# Mutating a minibinder against a Nitrosopumilus glyoxalase-family protein

The starting design was a helical minibinder of 74 residues, modelled against a glyoxalase/bleomycin resistance protein/dioxygenase from Nitrosopumilus.

Target sequence: MMIDEIEGMTVMVSDQQKALDFYTEKLGFESKLDTDVAGFRWIVVGPPNSKTVLSLADPVNVEKWSEKKSTKLDLKIGTPTGIWFFTKNIDETYHELQSKGVEITKPEKQVWGGIMCTVYDQDKNSFGLVGDSEQH

Starting binder: SRELDAESREAVSDLLTVIRDADSRGVSAAPSLGELEAFLGYSADARELVSAYREAEERGEDVRRVIAKFAARL

Structure prediction before any mutation:
């Protein structure tokens, strides 16, 4: 009866191909699924060693399916996702992402004690990036 | 192997497509199968396929045996 893991989360994107390119080429995520099933393109990505994945979903497709399901998802694009990524070296990751042209804020200590950047994807969906820093 | 009605055949075929794609990439299909089941609502045969896949993966068994088993029902 116990929940064993968080399996995945959905990120609403305006263009699934552009999103796939961003997450794989810029963030270094692995493509876990990209195929046409049930009349729609399904794209799943995640860090190479992560069990938890992100589904890159087109809100139009999600809206069509949600009409017959009890589960509803927030279909907004370009808003905070509430998802946090982790990195072992936040300073190194910040510089690498910035050099790739990723919109990212500088690492800053948070009131809760962690060091965090905010990362924006191609649609301005935003994520926390939390990590270790030797400056503390 | 027993015959499946058209709806069940389509669902099983779709899920096998997902499993084959994940296998070709060397990654787990489990999260992708979970997403599809949650949004699409599949038949008893499709749920049996998903359950068999998860069990095989958990036990470290070759998931391609699950593919072969359910493809034979098509």
């Amino acid at each position: 009866m116990m929940i064993d893991e968080i399996e995945g989360m959905t990120v609403m994107v305006s263009d699934q191909q552009k999103a796939l390119d961003f997450y794989t080429e810029k963030l270094g995520f692995e493509s876990k699924l990209d195929t046409d099933v049930a009349g729609f393109r399904w794209i799943v990505v995640g860090p190479p060693n992560s069990k938890t994945v992100l589904s890159l979903a087109d809100p139009v497709n999600v809206e069509k399916w949600s009409e017959k399901k009890s589960t509803k998802l927030d279909l907004k694009i370009g808003t905070p996702t509430g998802i946090w990524f982790f990195t072992k070296n936040i300073d190194e990751t910040y510089h690498e992402l910035q050099s790739k042209g990723v919109e990212i804020t500088k690492p800053e200590k948070q009131v809760w004690g962690g060091i965090m950047c905010t990362v924006y994807d191609q649609d301005k969906n935003s994520f926390g990036l939390v990590g270790d820093s030797e400056q503390h | 192997s027993r015959e499946l009605d058209a709806e069940s055949r389509e669902a099983v075929s779709d899920l096998l497509t997902v499993i084959r794609d994940a296998d070709s990439r060397g990654v787990s299909a489990a999260p992708s199968l979970g997403e599809l089941e949650a949004f699409l609502g599949y038949s008893a045969d499709a749920r049996e396929l998903v359950s068999a896949y998860r069990e095989a993966e958990e036990r470290g068994e070759d998931v391609r045996r699950v593919i072969a088993k359910f493809a034979a029902r098509l």

The binder's first helix lay along the target strand running from Ser31 to Val37. Its second helix crossed the target's sheet at Trp42, Val53 and Ser55 and reached the loop residues Lys69 and Leu73. Its third helix contributed a salt bridge to target Glu7. Every structure and change in binding described here came from computation on predicted interfaces, and none was measured.

## Step 1: leucine 36 to methionine

Binder Leu36, in the second helix, rested on target Val37 and Trp42. The methionine variant showed improved predicted binding and became the parent, the design on which further mutations were made. Met36 kept the same partners, so the contacts did not readily explain the gain. Its flexible, unbranched chain may have fitted this hydrophobic patch more comfortably.

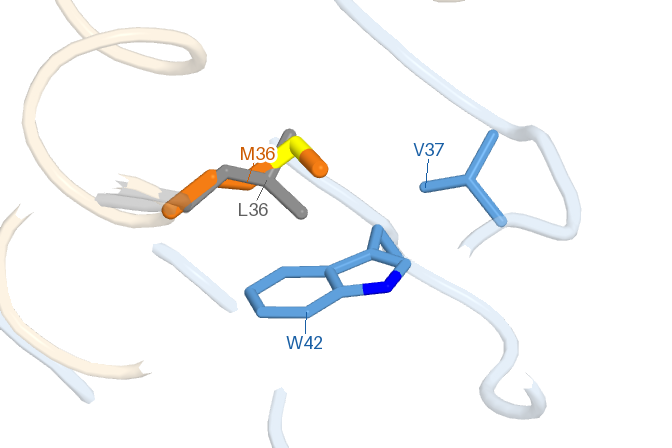
Leucine 36 (gray) to methionine (orange), with target Val37 and Trp42 in blue. Here and below, any dashes link polar atoms that lie close in one sampled model; some don't hold up in repeat predictions, and the text doesn't count them.

## Step 2: phenylalanine 39 to tryptophan

In the new parent, Phe39 of the second helix touched target Trp65 and Leu73. With tryptophan there, binding was expected to be stronger than the parent's, and the mutation was kept. Trp39 retained both partners and added target Trp42, Val62 and Ser66. The larger ring probably bridged the target's sheet and helix, outweighing the contacts that binder Thr17 and Val18 lost with target Val37.

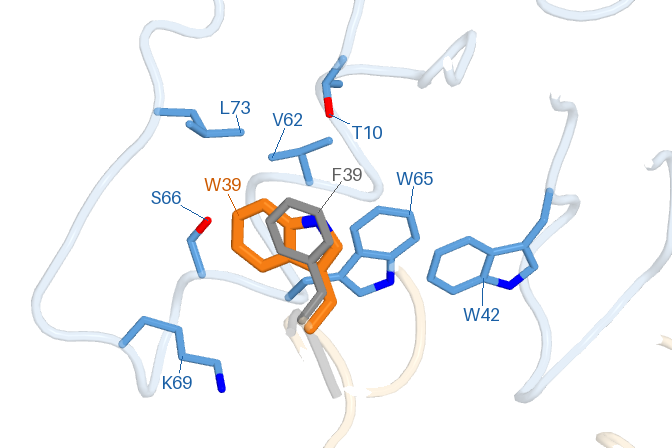
Phenylalanine 39 to tryptophan, among target Trp42, Val62, Trp65, Ser66 and Leu73.

## Step 3: glutamate 35 to glutamine

Binder Glu35, also in the second helix, lay against target Trp42 and hydrogen-bonded to target Ser55. The binder carrying glutamine fell far short of the parent in modelled binding and was dropped. Gln35 lost both interactions and touched target Gly8 instead. Since the two side chains are similar in size, the carboxylate's strength as a hydrogen-bond acceptor likely mattered.

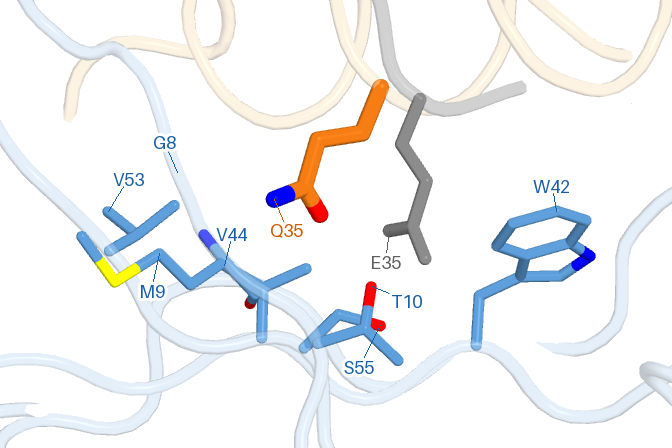
Glutamate 35 to glutamine, with target Gly8, Trp42 and Ser55.

## Step 4: arginine 54 to phenylalanine

Binder Arg54 formed the third helix's salt bridge with target Glu7. Compared with the parent, the phenylalanine variant showed a large loss of predicted affinity. It could not be placed reliably on the target, but removing the acidic residue's positive partner was a plausible cause.

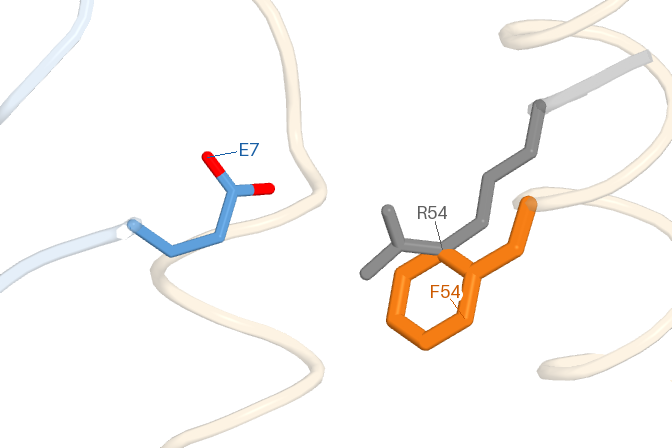
Arginine 54 to phenylalanine, with target Glu7.

## Step 5: serine 32 to leucine

Binder Ser32, in the second helix, only grazed target Leu33 and Val44. What leucine produced was essentially unaltered predicted binding, so serine stayed. Leu32 settled against target Leu33 and Trp42, and binder Asp14 and Thr17 gained contacts, but binder Arg25 let go of target Ser31 and Lys32. The gains and losses may have cancelled.

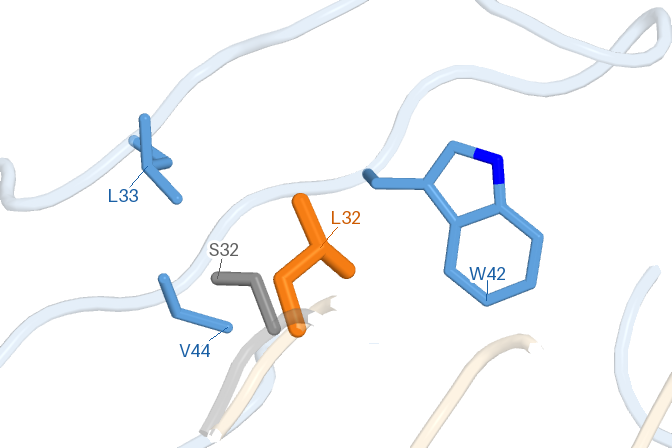
Serine 32 to leucine, with target Leu33, Trp42 and Val44.

## Step 6: glycine 34 to tyrosine

Binder Gly34, in the second helix, made only marginal contact with target Glu7. The tyrosine variant showed sharply reduced computed binding. Tyr34 found no lasting partner, and binder Pro31 lost its contact with target Glu7. The bulky ring may have disturbed this loop of the target while offering nothing in return.

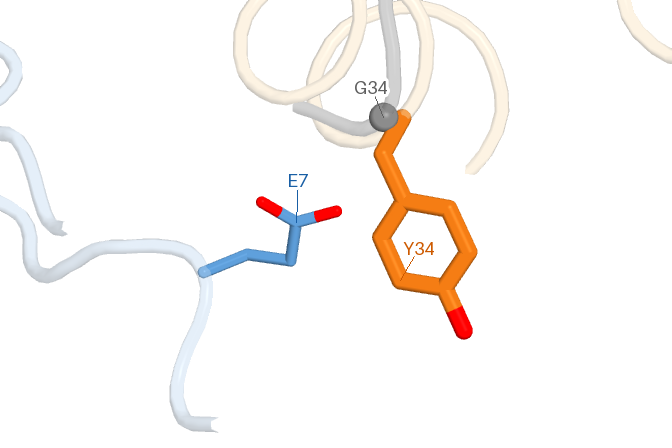
Glycine 34 to tyrosine, with target Glu7.

## Step 7: serine 32 to asparagine

Binder Ser32, just within reach of target Leu33 and Val44, was next changed to asparagine. Binding was expected to be far weaker than the parent's. The variant's position on the target was uncertain. Given that the similarly sized leucine was tolerated, the likely problem was pushing a polar amide toward hydrophobic side chains.

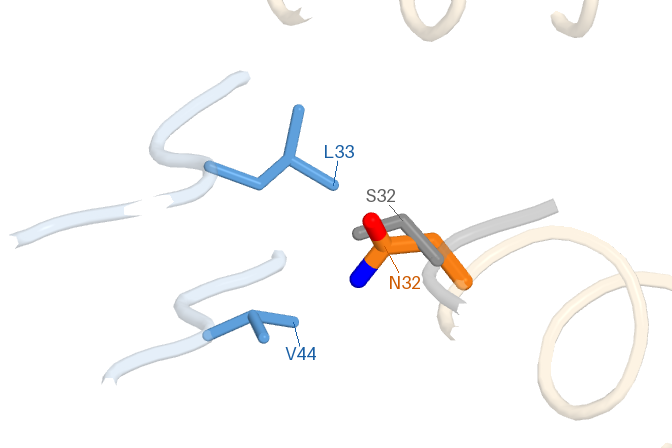
Serine 32 to asparagine, with target Leu33 and Val44.

## Step 8: leucine 40 to glutamine

Binder Leu40, in the second helix, leaned on target Trp42. The binder carrying glutamine greatly underperformed the parent in predicted binding. Gln40 touched target Trp65 instead, and binder Arg25 lost contacts with target Ser31 and Lys32. New interactions elsewhere, including a hydrogen bond from binder Glu35 to target Thr10, apparently could not replace these and the leucine's hydrophobic cover.

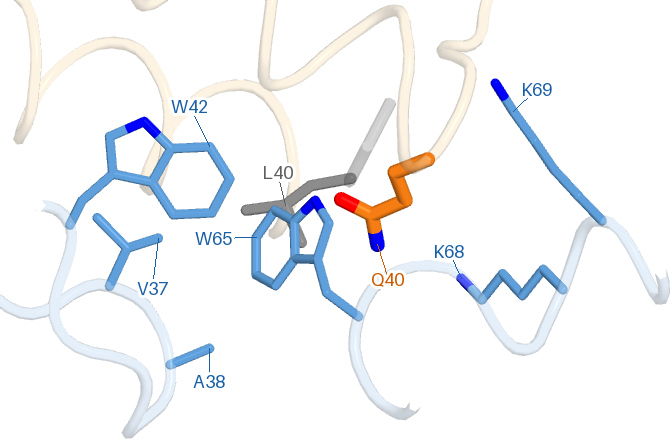
Leucine 40 to glutamine, with target Trp42, Trp65 and Lys69.

## Step 9: valine 18 to tryptophan

Binder Val18, in the first helix, sat against target Leu33. Relative to the parent, the tryptophan variant showed a steep loss of computed affinity. No dependable arrangement of the complex emerged. The space between helix and strand may have been too narrow for an indole ring.

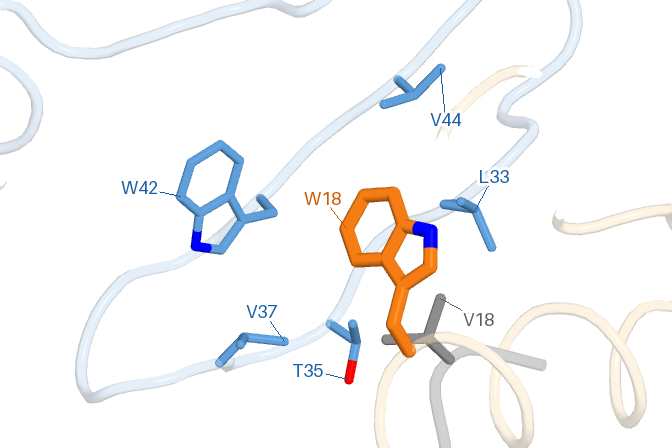
Valine 18 to tryptophan, with target Leu33, Thr35 and Val37.

## Step 10: serine 32 to glutamate

Glutamate replaced binder Ser32 at its slight contact with target Leu33 and Val44. The mutation produced much weaker modelled binding. As with asparagine, the binding geometry was unresolved. Burying a charge beside nonpolar residues is costly, which would fit a site that accepted small serine or hydrophobic leucine but neither larger polar group.

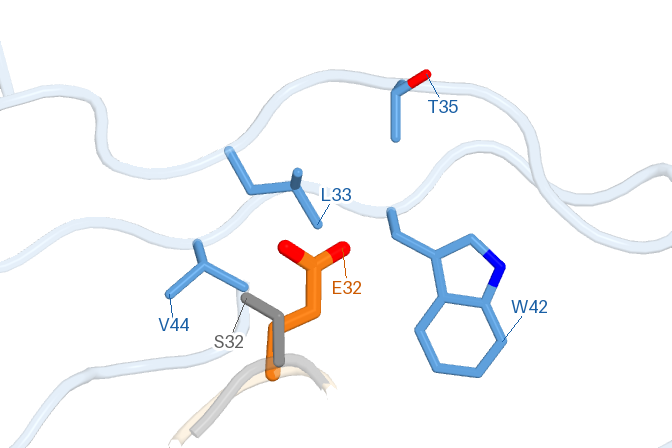
Serine 32 to glutamate, overlaid on the parent's pose, with target Leu33, Trp42 and Val44.

## Step 11: aspartate 21 to alanine

Binder Asp21, in the first helix, touched target Leu33 and hydrogen-bonded to the backbone of target Asp34. The alanine variant showed greatly reduced predicted binding. Ala21 merely brushed target Leu33 and Thr35. A methyl group cannot accept a hydrogen bond, so the helix probably lost an anchor on the strand.

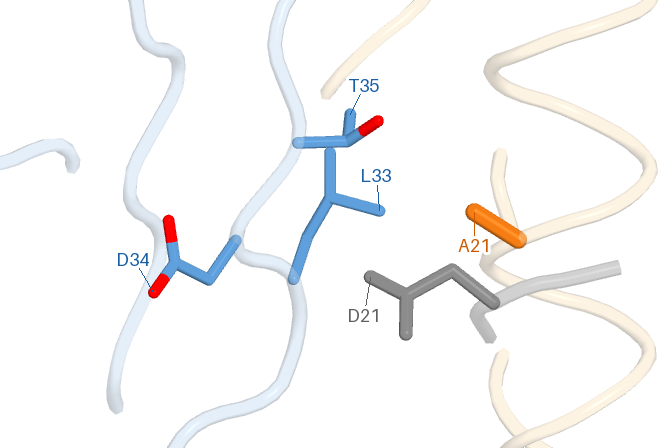
Aspartate 21 to alanine, with target Leu33, Asp34 and Thr35.

## Step 12: arginine 54 to asparagine

Binder Arg54, paired with target Glu7, was changed to asparagine. For this variant, expected binding was much weaker than the parent's. Asn54 made no consistent contact with the target. Together with the phenylalanine result, this suggested that the position needed positive charge and reach, and that polarity alone was insufficient.

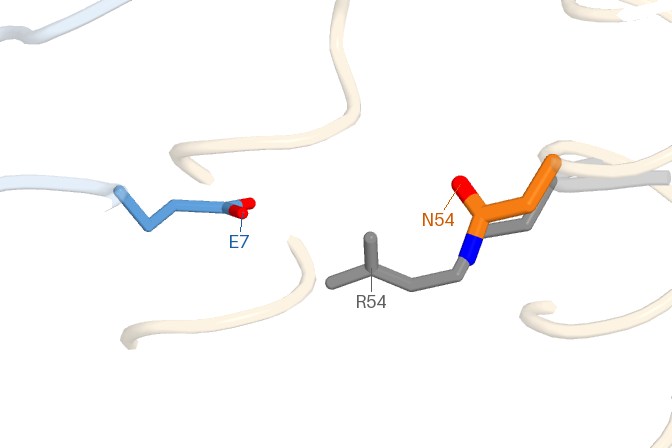
Arginine 54 to asparagine, with target Glu7.

## Step 13: proline 31 to tyrosine

Binder Pro31, early in the second helix, rested on target Glu7 and Val53. The binder carrying tyrosine trailed far behind the parent in computed binding. Tyr31 kept both partners and added target Gly8, Val44 and Ser55, while binder Asp21 and Arg25 lost packing along the target strand. The ring may have wedged the first helix away, or proline may have helped shape the start of the second.

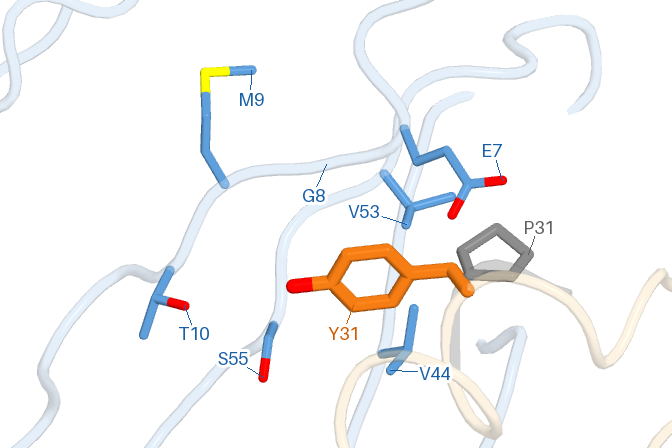
Proline 31 to tyrosine, with target Glu7, Gly8, Val44, Val53 and Ser55.

## Step 14: alanine 38 to tryptophan

Binder Ala38, in the second helix, scarcely reached target Lys69. Compared with the parent, the tryptophan variant showed a gain in predicted affinity, and it became the new parent. Trp38 made a backbone hydrogen bond to target Lys69, and binder Trp39 now lay against that lysine too. The new ring showed no clear packing of its own, so it may have acted indirectly, by seating the helix better against the target's loop.

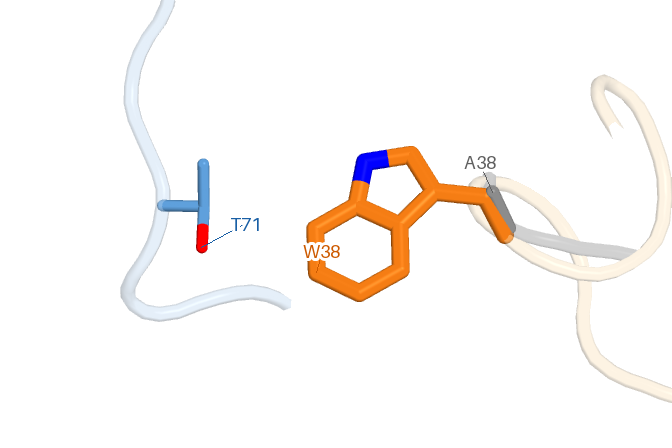
Alanine 38 to tryptophan, with target Thr71.

## Step 15: aspartate 21 to phenylalanine

Binder Asp21 still touched target Leu33 and bonded to the backbone of target Asp34. What phenylalanine produced was far weaker predicted binding. Phe21 kept the leucine contact but lost the hydrogen bond, the binder shifted, and its Arg25 came away from target Ser31, Lys32 and Leu33. As with alanine, the missing polar anchor seemed responsible.

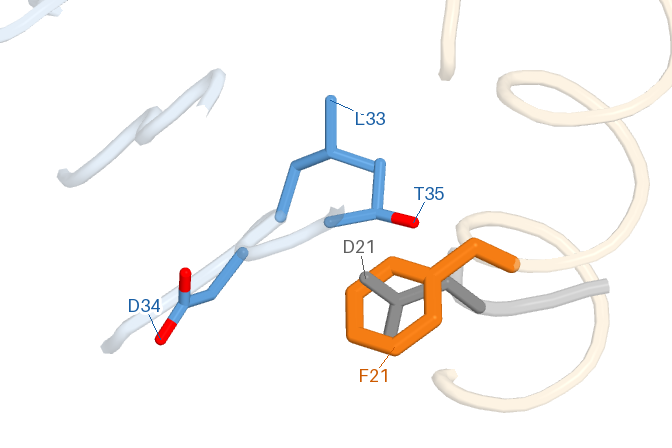
Aspartate 21 to phenylalanine, with target Leu33, Asp34 and Thr35.

## Step 16: glutamate 35 to leucine

Binder Glu35 still lay on target Trp42 and hydrogen-bonded to target Ser55. The leucine variant showed reduced modelled binding and was not kept. Leu35 touched both residues without the hydrogen bond, and binder Asp21 lost its bond to target Asp34. Retained packing may explain why the penalty was milder than with glutamine, although the parents differed.

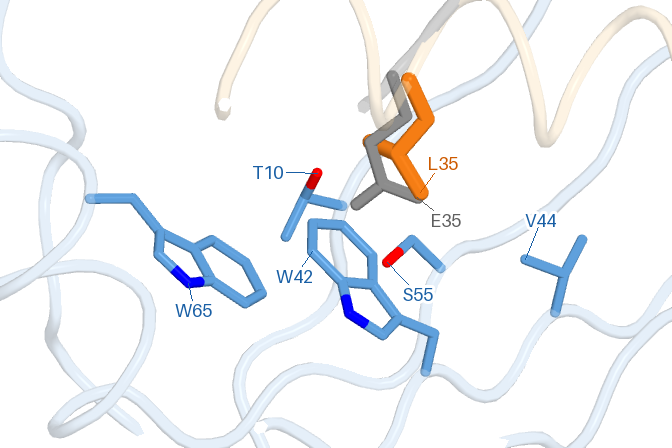
Glutamate 35 to leucine, with target Thr10, Trp42 and Ser55.

## The final design

The best design came from step 14 and combined leucine 36 to methionine, phenylalanine 39 to tryptophan and alanine 38 to tryptophan. It was predicted to bind far better than the starting design, and its interface was modelled with confidence.

Final binder: SRELDAESREAVSDLLTVIRDADSRGVSAAPSLGEMEWWLGYSADARELVSAYREAEERGEDVRRVIAKFAARL

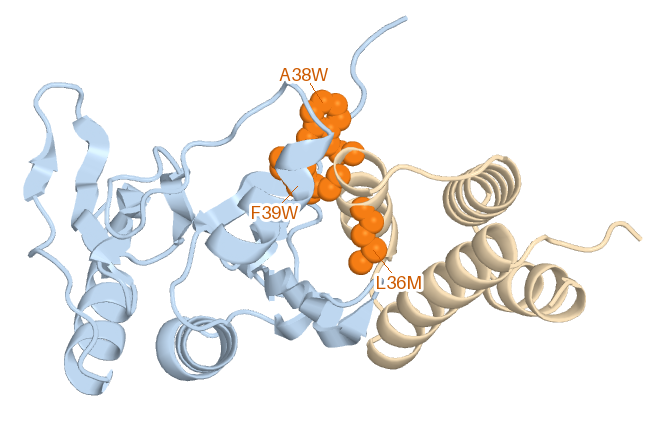
The final complex, with the target in pale blue, the binder in pale orange and the mutated side chains as orange spheres.

## What this target wants from a binder

The predictions favored a hydrophobic second helix over the patch around target Trp42. On the binder, that meant flexible Met36, nonpolar Leu40 and a large aromatic Trp39 reaching the target's helix and loop, with Trp38 beside target Lys69.

They also favored keeping three polar anchors: binder Asp21 to the backbone of target Asp34, binder Glu35 to target Ser55, and binder Arg54 to target Glu7. Every replacement tried at these positions lowered predicted binding. Binder Arg25 was never mutated, but its hold on the target strand loosened in several poorer variants, so it probably mattered too.

The predictions argued against large aromatics at binder positions 18, 31 and 34, against asparagine or glutamate at 32, where serine and leucine both served, and against glutamine at 40. Extra contacts at one position were no assurance of a predicted gain, particularly when the first helix gave up its own in exchange.